# Side-chain replacements in a minibinder for an Acidocella response regulator

## The starting complex

The target is a response regulator receiver protein from an unclassified Acidocella, and the binder is an 84-residue miniprotein. Every structure and binding outcome described here is computed, not measured.

Target sequence: MPKKNKSISKSTPLRILIAEDMASIAHLLCDVLKETGYDVVGPVATCVDAAKLVASSQLDAALLDIHLTDGTSYSLAASLVAQNLPFAFMSGDGAGYLPPEFCDRPTIGKPMSFDALLKMVEMLCASSMAGSPESKKIGI

Starting binder: QRRRRRRELRRIFRYKGRRLTIIAERAEDGEIEPDELFYVRLPEGDPYDDFWEFLEREPDEEFVRELRRELVRVYLEARRLAQQ

In silico complex, binder last:
Amino acid sequence: MPKKNKSISKSTPLRILIAEDMASIAHLLCDVLKETGYDVVGPVATCVDAAKLVASSQLDAALLDIHLTDGTSYSLAASLVAQNLPFAFMSGDGAGYLPPEFCDRPTIGKPMSFDALLKMVEMLCASSMAGSPESKKIGI
Amino acid sequence: QRRRRRRELRRIFRYKGRRLTIIAERAEDGEIEPDELFYVRLPEGDPYDDFWEFLEREPDEEFVRELRRELVRVYLEARRLAQQ
């Protein structure tokens, strides 16, 4: 009986949205995640562009700078909560206060180590996988 | 007994006649965290934070792009070797 090992043949890489307005940081984040095996959506520097990607892409997690070129990312974050998409904020040193509706969201301080970044993304993606079992893939 | 494991990983980055040493260094393991803690640094300044500040302040964008790629490569190589 031939057996097909799905867990070994692999699905597509997990897709991570990056919203970060400092290009050097955004590119570094992208390079680390891509080289580790994630697919990066973006990076984008504005809430408007991030919202377009959220609407047009399947995402497993997101990393959001609190301050983007066109304002704070709180309205975008609210839409991610509504979709049950895991995300974390990225903050320089102004992460002392989050609005009450986001006070329990994970936050990475900047500058961040590569280990802290990878641990956060792994944690976020583990939350996403709990709601997306492989057996739901029926038409393919 | 201490540091029984890996030494630091050093790579010389050269670009347009400029030269930097990139160091990937493992924190003393087992003392603080069970996980591996790697950091990548340049020889100048504070080893934990200085490459971010350097990348943001360096005006040569092409140099920054190439240095960034090398920093990531060195970090990932150090991480891979630590898993052996």
């Amino acid at each position: 009986m031939p057996k097909k090992n799905k867990s070994i043949s692999k699905s597509t890489p997990l897709r991570i949205l990056i919203a970060e307005d400092m290009a050097s940081i955004a590119h570094l984040l992208c390079d680390v995640l891509k080289e580790t095996g994630y697919d990066v959506v973006g990076p984008v520097a504005t809430c408007v562009d991030a919202a377009k990607l959220v609407a047009s892409s399947q995402l497993d997690a997101a990393l959001l700078d609190i301050h983007l070129t066109d304002g704070t990312s709180y309205s975008l974050a609210a839409s991610l909560v509504a979709q049950n998409l895991p995300f974390a904020f990225m903050s320089g040193d102004g992460a002392g206060y989050l609005p009450p509706e986001f006070c329990d969201r994970p936050t990475i301080g900047k500058p961040m180590s590569f280990d802290a970044l990878l641990k956060m993304v792994e944690m976020l993606c583990a939350s996403s996988m709990a709601g997306s079992p492989e057996s739901k893939k029926i038409g393919i | 007994q201490r540091r029984r494991r890996r030494r630091e990983l050093r790579r010389i980055f050269r670009y347009k006649g400029r030269r930097l040493t990139i160091i990937a260094e493992r924190a003393e393991d087992g003392e603080i965290e069970p996980d591996e803690l790697f950091y990548v640094r340049l020889p100048e300044g504070d080893p934990y934070d200085d490459f971010w500040e350097f990348l943001e302040r360096e005006p040569d964008e092409e140099f920054v792009r190439e240095l960034r790629r090398e920093l990531v490569r060195v970090y990932l190589e150090a991480r891979r070797l630590a898993q052996q």

The binder meets the target with two helices, a strand and a loop. On helix 1, F51 lies against target L28 and F114, W52 covers target I25, L28, P111 and M112, and E56 rests on target M22. The preceding loop sets D49 against target P111.

On helix 2, R68 forms a salt bridge with target D31, V72 meets target D31, V32 and F114, Y75 hydrogen-bonds to target D115, and L76 touches target E35. Strand 3 places binder D35 against target K119, and the backbone of F38 hydrogen-bonds to target D115.

All replacements are in the binder, and each mutant is made from, and compared with, the best design so far.

## Strand 3 and the two helices

P34G+D35E+E36A is predicted to strengthen binding, and all three replacements are carried forward. Binder D35 only rests against target K119, whereas the longer glutamate forms a salt bridge with it. Position 34 stays off the target, and position 36 still grazes target D115. Elsewhere, binder V72 and L76 gain contact with target E35 and T36, respectively, while W52 loses a hydrogen bond to the target M112 backbone. The salt bridge may contribute, but its effect is not isolated.

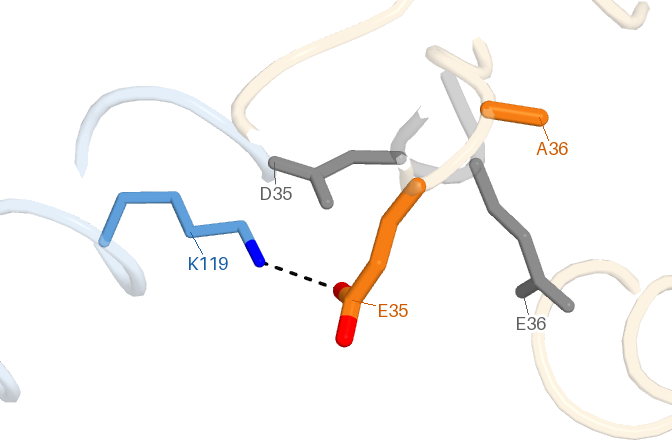
D35E and E36A near target K119, with old side chains in gray, new ones in orange and target residues in blue. Each close-up shows one of several predicted models, with close polar atoms joined by dashes; some don't hold up in repeat predictions, and the text doesn't count them.

With L37V+Y75L+L76M, computed binding goes down sharply, and the mutant cannot be placed reliably on the target. In the parent, L37 touches target D115, L76 meets target E35 and T36, and Y75 lies against target F114 and L118 while hydrogen-bonding to D115. Leucine has neither the ring nor the hydroxyl of tyrosine, a plausible source of the loss.

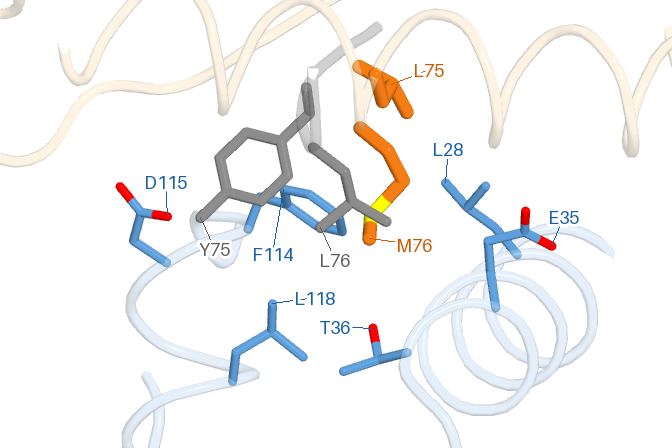
Y75L and L76M with target L28, E35, T36, F114, D115 and L118.

Y15F+W52Q+V72I is expected to reduce affinity and yields no dependable complex. Y15 lies outside the interface, and isoleucine adds only a methyl group where V72 meets target D31, V32, E35 and F114. The largest chemical change is at W52, where a polar amide replaces the broad ring covering target I25, L28 and P111.

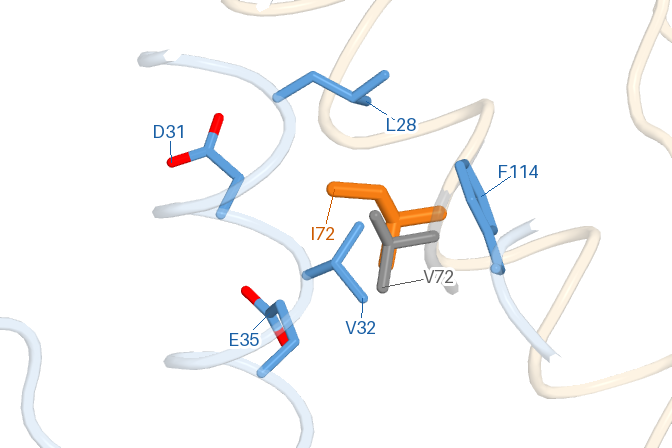
V72I with target L28, D31, V32, E35 and F114.

A36P+F51L+Y75R is computed to be strongly unfavorable, and the binding mode becomes uncertain. Proline constrains strand 3 near target D115, and leucine shrinks the side chain facing target L28 and F114. Arginine could in principle pair with D115, but it may be a poor substitute for the Y75 ring beside target F114 and L118.

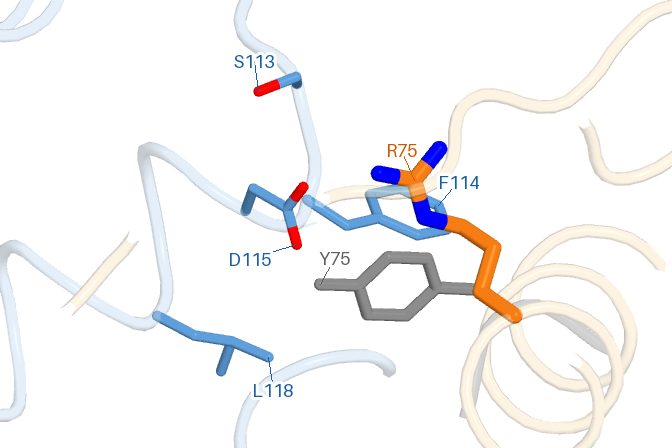
Y75R laid onto the earlier design's pose, with target S113, F114, D115 and L118.

V40A+R68F+L71W is predicted to weaken binding greatly, leaving no trustworthy model of the complex. Phenylalanine cannot reproduce the salt bridge from R68 to target D31. The other replacements alter the surroundings of target F114, trimming V40, which touches it, and enlarging L71, which only skims it. Lost charge pairing and a poorer fit could both matter.

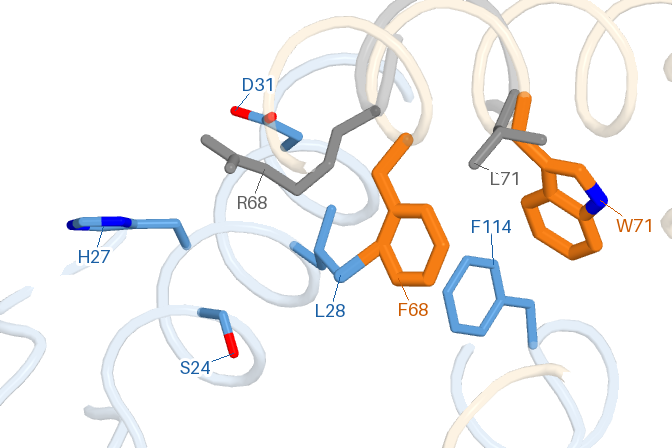
R68F and L71W with target S24, H27, L28, D31 and F114.

Computed binding also goes down for F51N+R68Q+L76Y, whose placement is unresolved. Asparagine puts a small polar group where F51 meets the hydrophobic target residues L28 and F114, and glutamine removes the charge that pairs with target D31. Tyrosine adds bulk beside target E35 and T36. Any of these could be responsible.

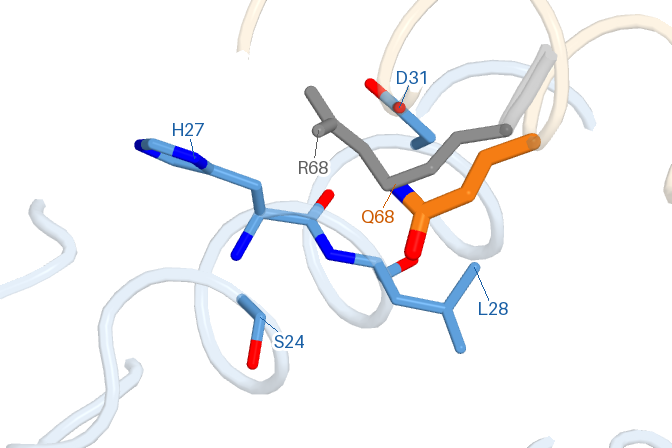
R68Q laid onto the earlier design's pose, with target S24, H27, L28 and D31.

R68K+V72L+L76K is expected to reduce affinity substantially, and no reliable complex emerges. Lysine keeps the charge of R68 but lacks the flat guanidinium group, which may suit the site formed by target H27, L28 and D31. Leucine changes the branching beside target V32, and K76 brings a positive charge toward target E35. Their separate effects cannot be distinguished.

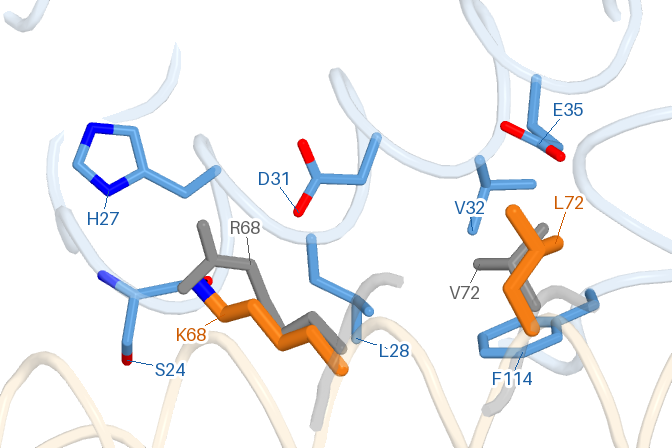
V72L and R68K with target S24, H27, L28, D31, V32, E35 and F114.

## The rim and the face toward target F114

I32S+L37F+F51L leaves predicted binding about the same and is not kept. S32 gives up the light contact of I32 with target D115 and K119, and F37 meets target S113 where L37 met D115. L51 no longer holds against target L28 and F114, and binder V72 also loses F114. The F51 ring therefore seems dispensable in this combination, although F37 could be compensating.

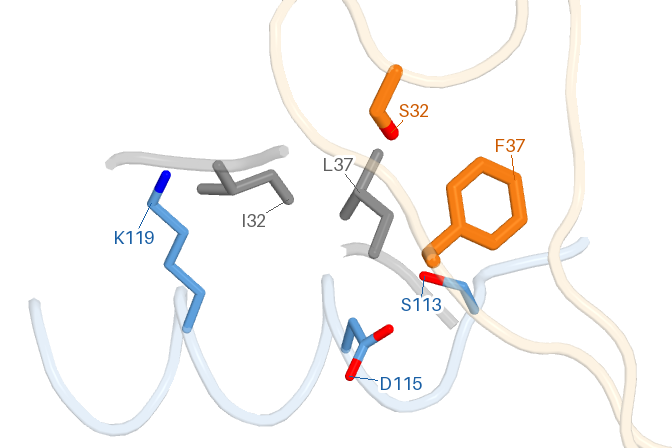
L37F and I32S with target S113, D115 and K119.

L42E+E53H is computed to be roughly neutral, so the best design so far stands. Neither position contacts the target consistently before or after, yet the binder shifts. Binder E35 exchanges its salt bridge with target K119 for a hydrogen bond to target S113. The backbone hydrogen bond to target D115 passes from F38 to A36, and L37 loses contact with D115. Strand 3 apparently has alternative arrangements of similar merit.

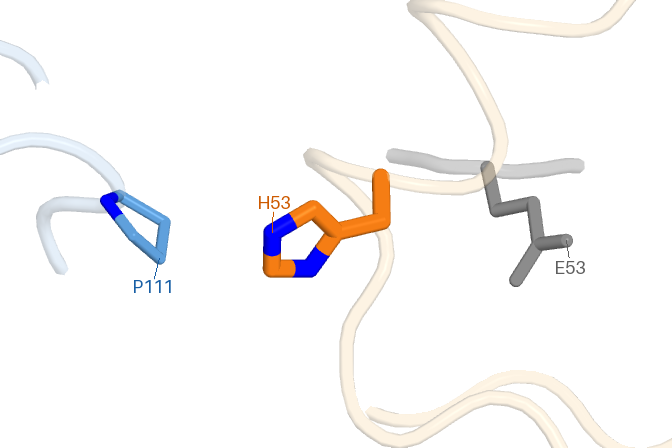
E53H with target P111.

For Y48F+F51Y+Y75Q, computed binding goes down steeply and the binder's position is left in doubt. Y48 has no lasting target contact, while F51Y adds a hydroxyl near hydrophobic target L28 and F114. Glutamine at 75 could still donate a hydrogen bond to target D115, but it is shorter than tyrosine and offers no ring to target F114 and L118.

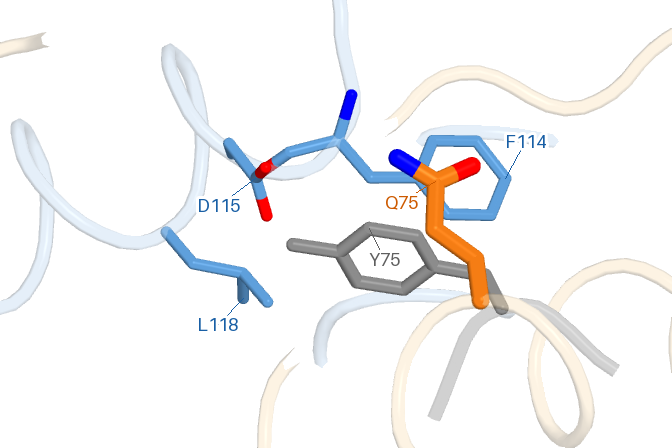
Y75Q with target F114, D115 and L118.

Y75S+L76D+Q83E is predicted to weaken binding markedly, again without a credible complex. Serine retains a hydroxyl but is probably too short to span the space that Y75 fills beside target F114, D115 and L118. Aspartate at 76 would bring a negative charge toward target E35. Q83 lies outside the interface.

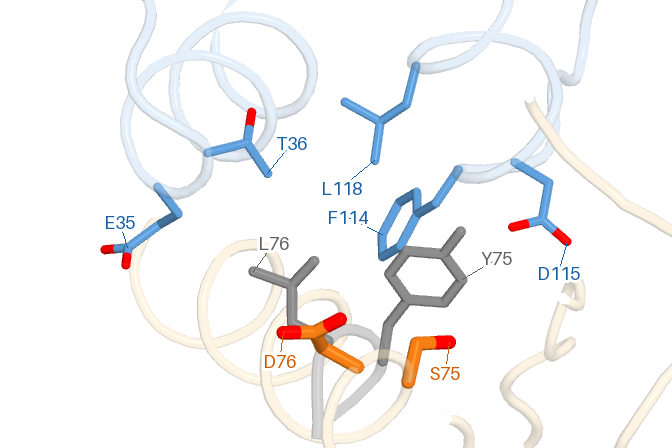
Y75S and L76D laid onto the earlier design's pose, with target E35, T36, F114, D115 and L118.

## Helix 1, its preceding loop and helix 2

D49N+E56A+R68K is computed to be highly unfavorable, and its docking is uncertain. In the parent, D49 no longer holds a target contact and E56 only brushes target M22 and S24. R68 is the one well-engaged residue of the three. This second loss involving R68K suggests that positive charge alone does not reproduce the fit of arginine against target H27, L28 and D31.

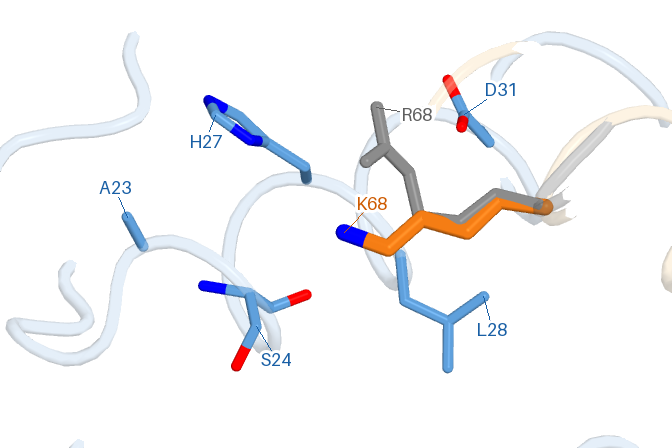
R68K laid onto the earlier design's pose, with target A23, S24, H27, L28 and D31.

E53H+E56A+A78I is expected to enhance affinity and becomes the best design so far. H53 makes light contact with target P111, which E53 did not, A56 stays at the edge of target M22 and S24, and I78 remains off the target. Binder W52 gains contact with target M112, while L76 loses target T36. These small changes do not clearly explain the gain, and E53H was earlier part of a neutral mutant. E56A is evidently tolerated here, which adds to the suspicion of R68K.

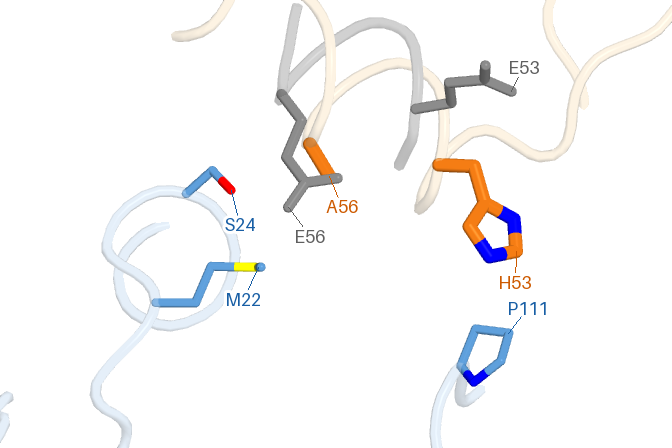
E56A and E53H with target M22, S24 and P111.

With W52Q+F63A+V72I, computed binding goes down a long way and no convincing complex forms. W52 now spans target I25, L28, K110, P111 and M112, a surface that glutamine is unlikely to cover. F63 does not contact the target, but truncating it could loosen the binder's own fold. V72I, beside target D31, V32 and E35, again accompanies W52Q, so the two cannot be separated here.

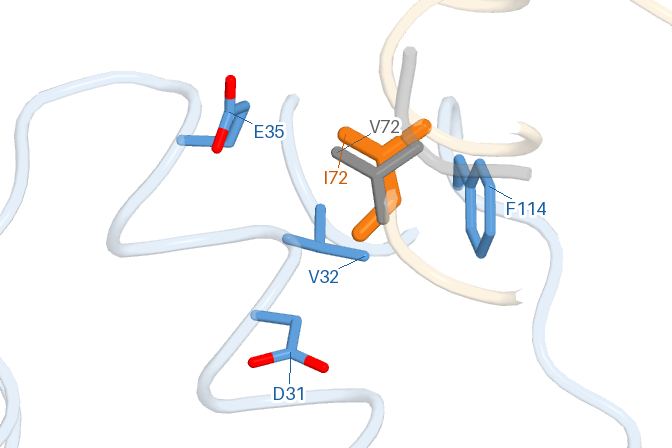
V72I with target D31, V32, E35 and F114.

E35L+W52L+L76K is predicted to weaken binding severely, with no dependable placement. Binder E35 now hydrogen-bonds to target S113, which leucine cannot do. L52 is hydrophobic but much smaller than tryptophan, so the site around target I25 and P111 may need breadth as well as a nonpolar surface. The effect of K76, facing target E35, is obscured by these changes.

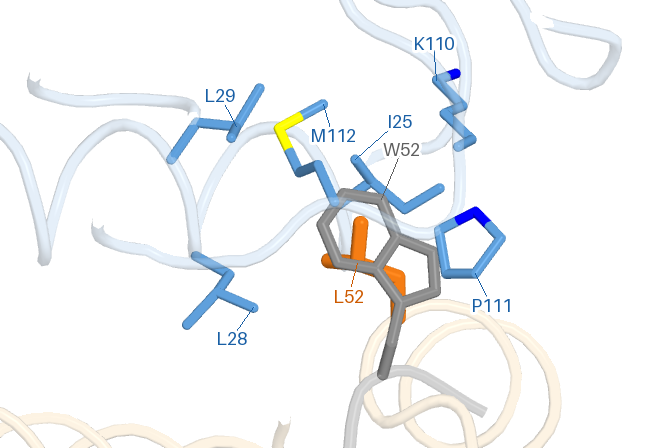
W52L with target I25, L28, L29, K110, P111 and M112.

D49V+D50N+V72I is expected to enhance affinity greatly, and all three replacements are retained. The contacts hardly change and do not explain the size of the gain. V49 stays off the target, N50 grazes target P111 as D50 did, and I72 meets the same target D31, V32 and E35 as valine. A snugger fit at 72 or the removal of two negative charges from the loop might contribute. The earlier losses involving V72I now seem more attributable to its companions.

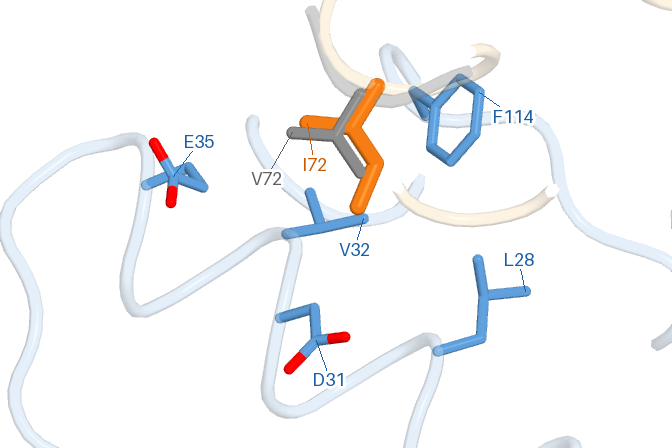
V72I with target L28, D31, V32, E35 and F114.

Y48E+L76K is computed to be favorable and is carried forward. L76 only skims target E35 and T36, whereas K76 forms a salt bridge with that glutamate. Position 48 remains off the target, though nearby N50 settles against target P111. Charge pairing is the most direct explanation, even if Y48E may share in the gain. Both earlier mutants containing L76K also altered R68 or W52, which could have masked a benefit.

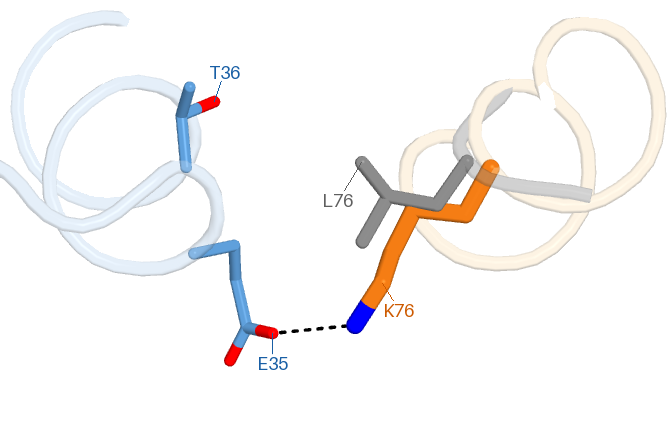
L76K with target E35 and T36.

I32F+Y75F+K76E is predicted to weaken binding considerably. F32 loses the contacts that I32 now makes with target D115, A116 and K119. F75 still lies against target F114 and L118 but has no hydroxyl to bond with D115. E76 replaces the salt bridge to target E35 with a close approach of like charges. Each change plausibly carries part of the cost.

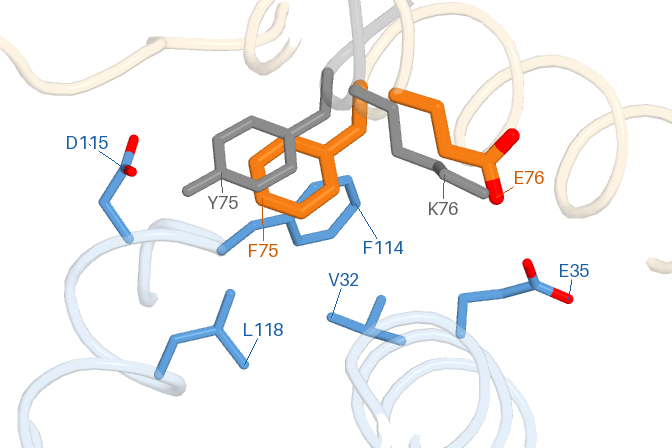
Y75F and K76E with target V32, E35, F114, D115 and L118.

F38L+F51L+W52Q is expected to reduce affinity and is set aside. L38 and L51 both keep contact with target F114, but L51 loses target L28. Q52 retains target I25 and P111 and hydrogen-bonds to the M112 backbone, yet it no longer reaches L29 or K110. Binder H53 also loses target P111. The new hydrogen bond apparently does not offset the reduced coverage from removing three aromatic side chains.

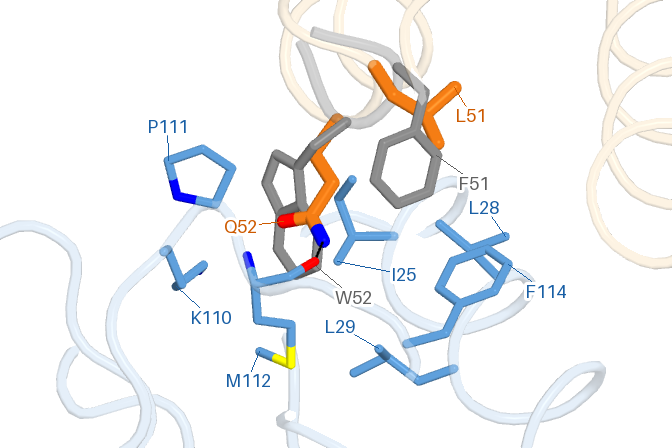
W52Q and F51L with target I25, L28, L29, K110, P111, M112 and F114.

## The resulting interface

The best design overall carries P34G+D35E+E36A+Y48E+D49V+D50N+E53H+E56A+V72I+L76K+A78I. It is predicted to bind far more strongly than the starting design, and its interface is modelled with confidence.

Final binder: QRRRRRRELRRIFRYKGRRLTIIAERAEDGEIEGEALFYVRLPEGDPEVNFWHFLAREPDEEFVRELRRELIRVYKEIRRLAQQ

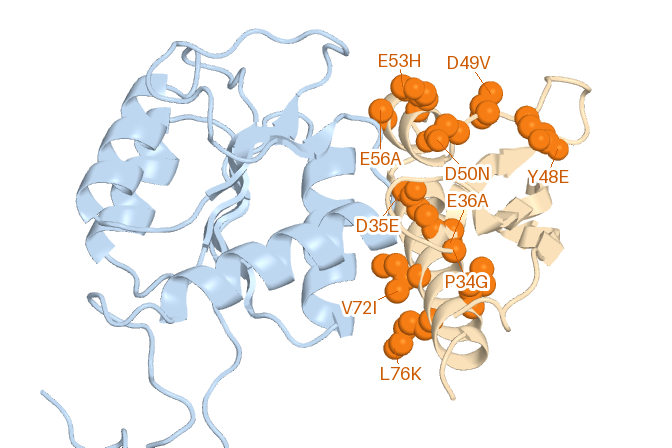
The whole final complex, with the target in pale blue, the binder in pale orange and side chains that differ from the start as orange spheres.

## What the target wants from a binder

The predictions favor aromatic side chains over the target's nonpolar surface, with polar partners for its acidic residues. Binder W52 provides a broad ring across target I25, L29 and K110 to M112. Y75 combines a ring against target F114 and L118 with a hydroxyl for D115. Every mutant altering either position has lower computed binding, although none changes it alone. F38 and F51 also cover target F114, with leucine tolerated at 51 in one combination.

Along helix 2, the favored pattern is arginine at 68 for target D31, isoleucine at 72 against target V32, and lysine at 76 for target E35. At the rim, binder I32 rests on target A116 and K119, binder E35 hydrogen-bonds to target S113, and the A36 backbone bonds to target D115. N50 and H53 flank target P111, while A56 meets target I25 and the L55 backbone bonds to target S24.

The predictions argue against shrinking W52, replacing R68 even with lysine, removing either the ring or the hydroxyl of Y75, and placing an acidic side chain at 76 opposite target E35.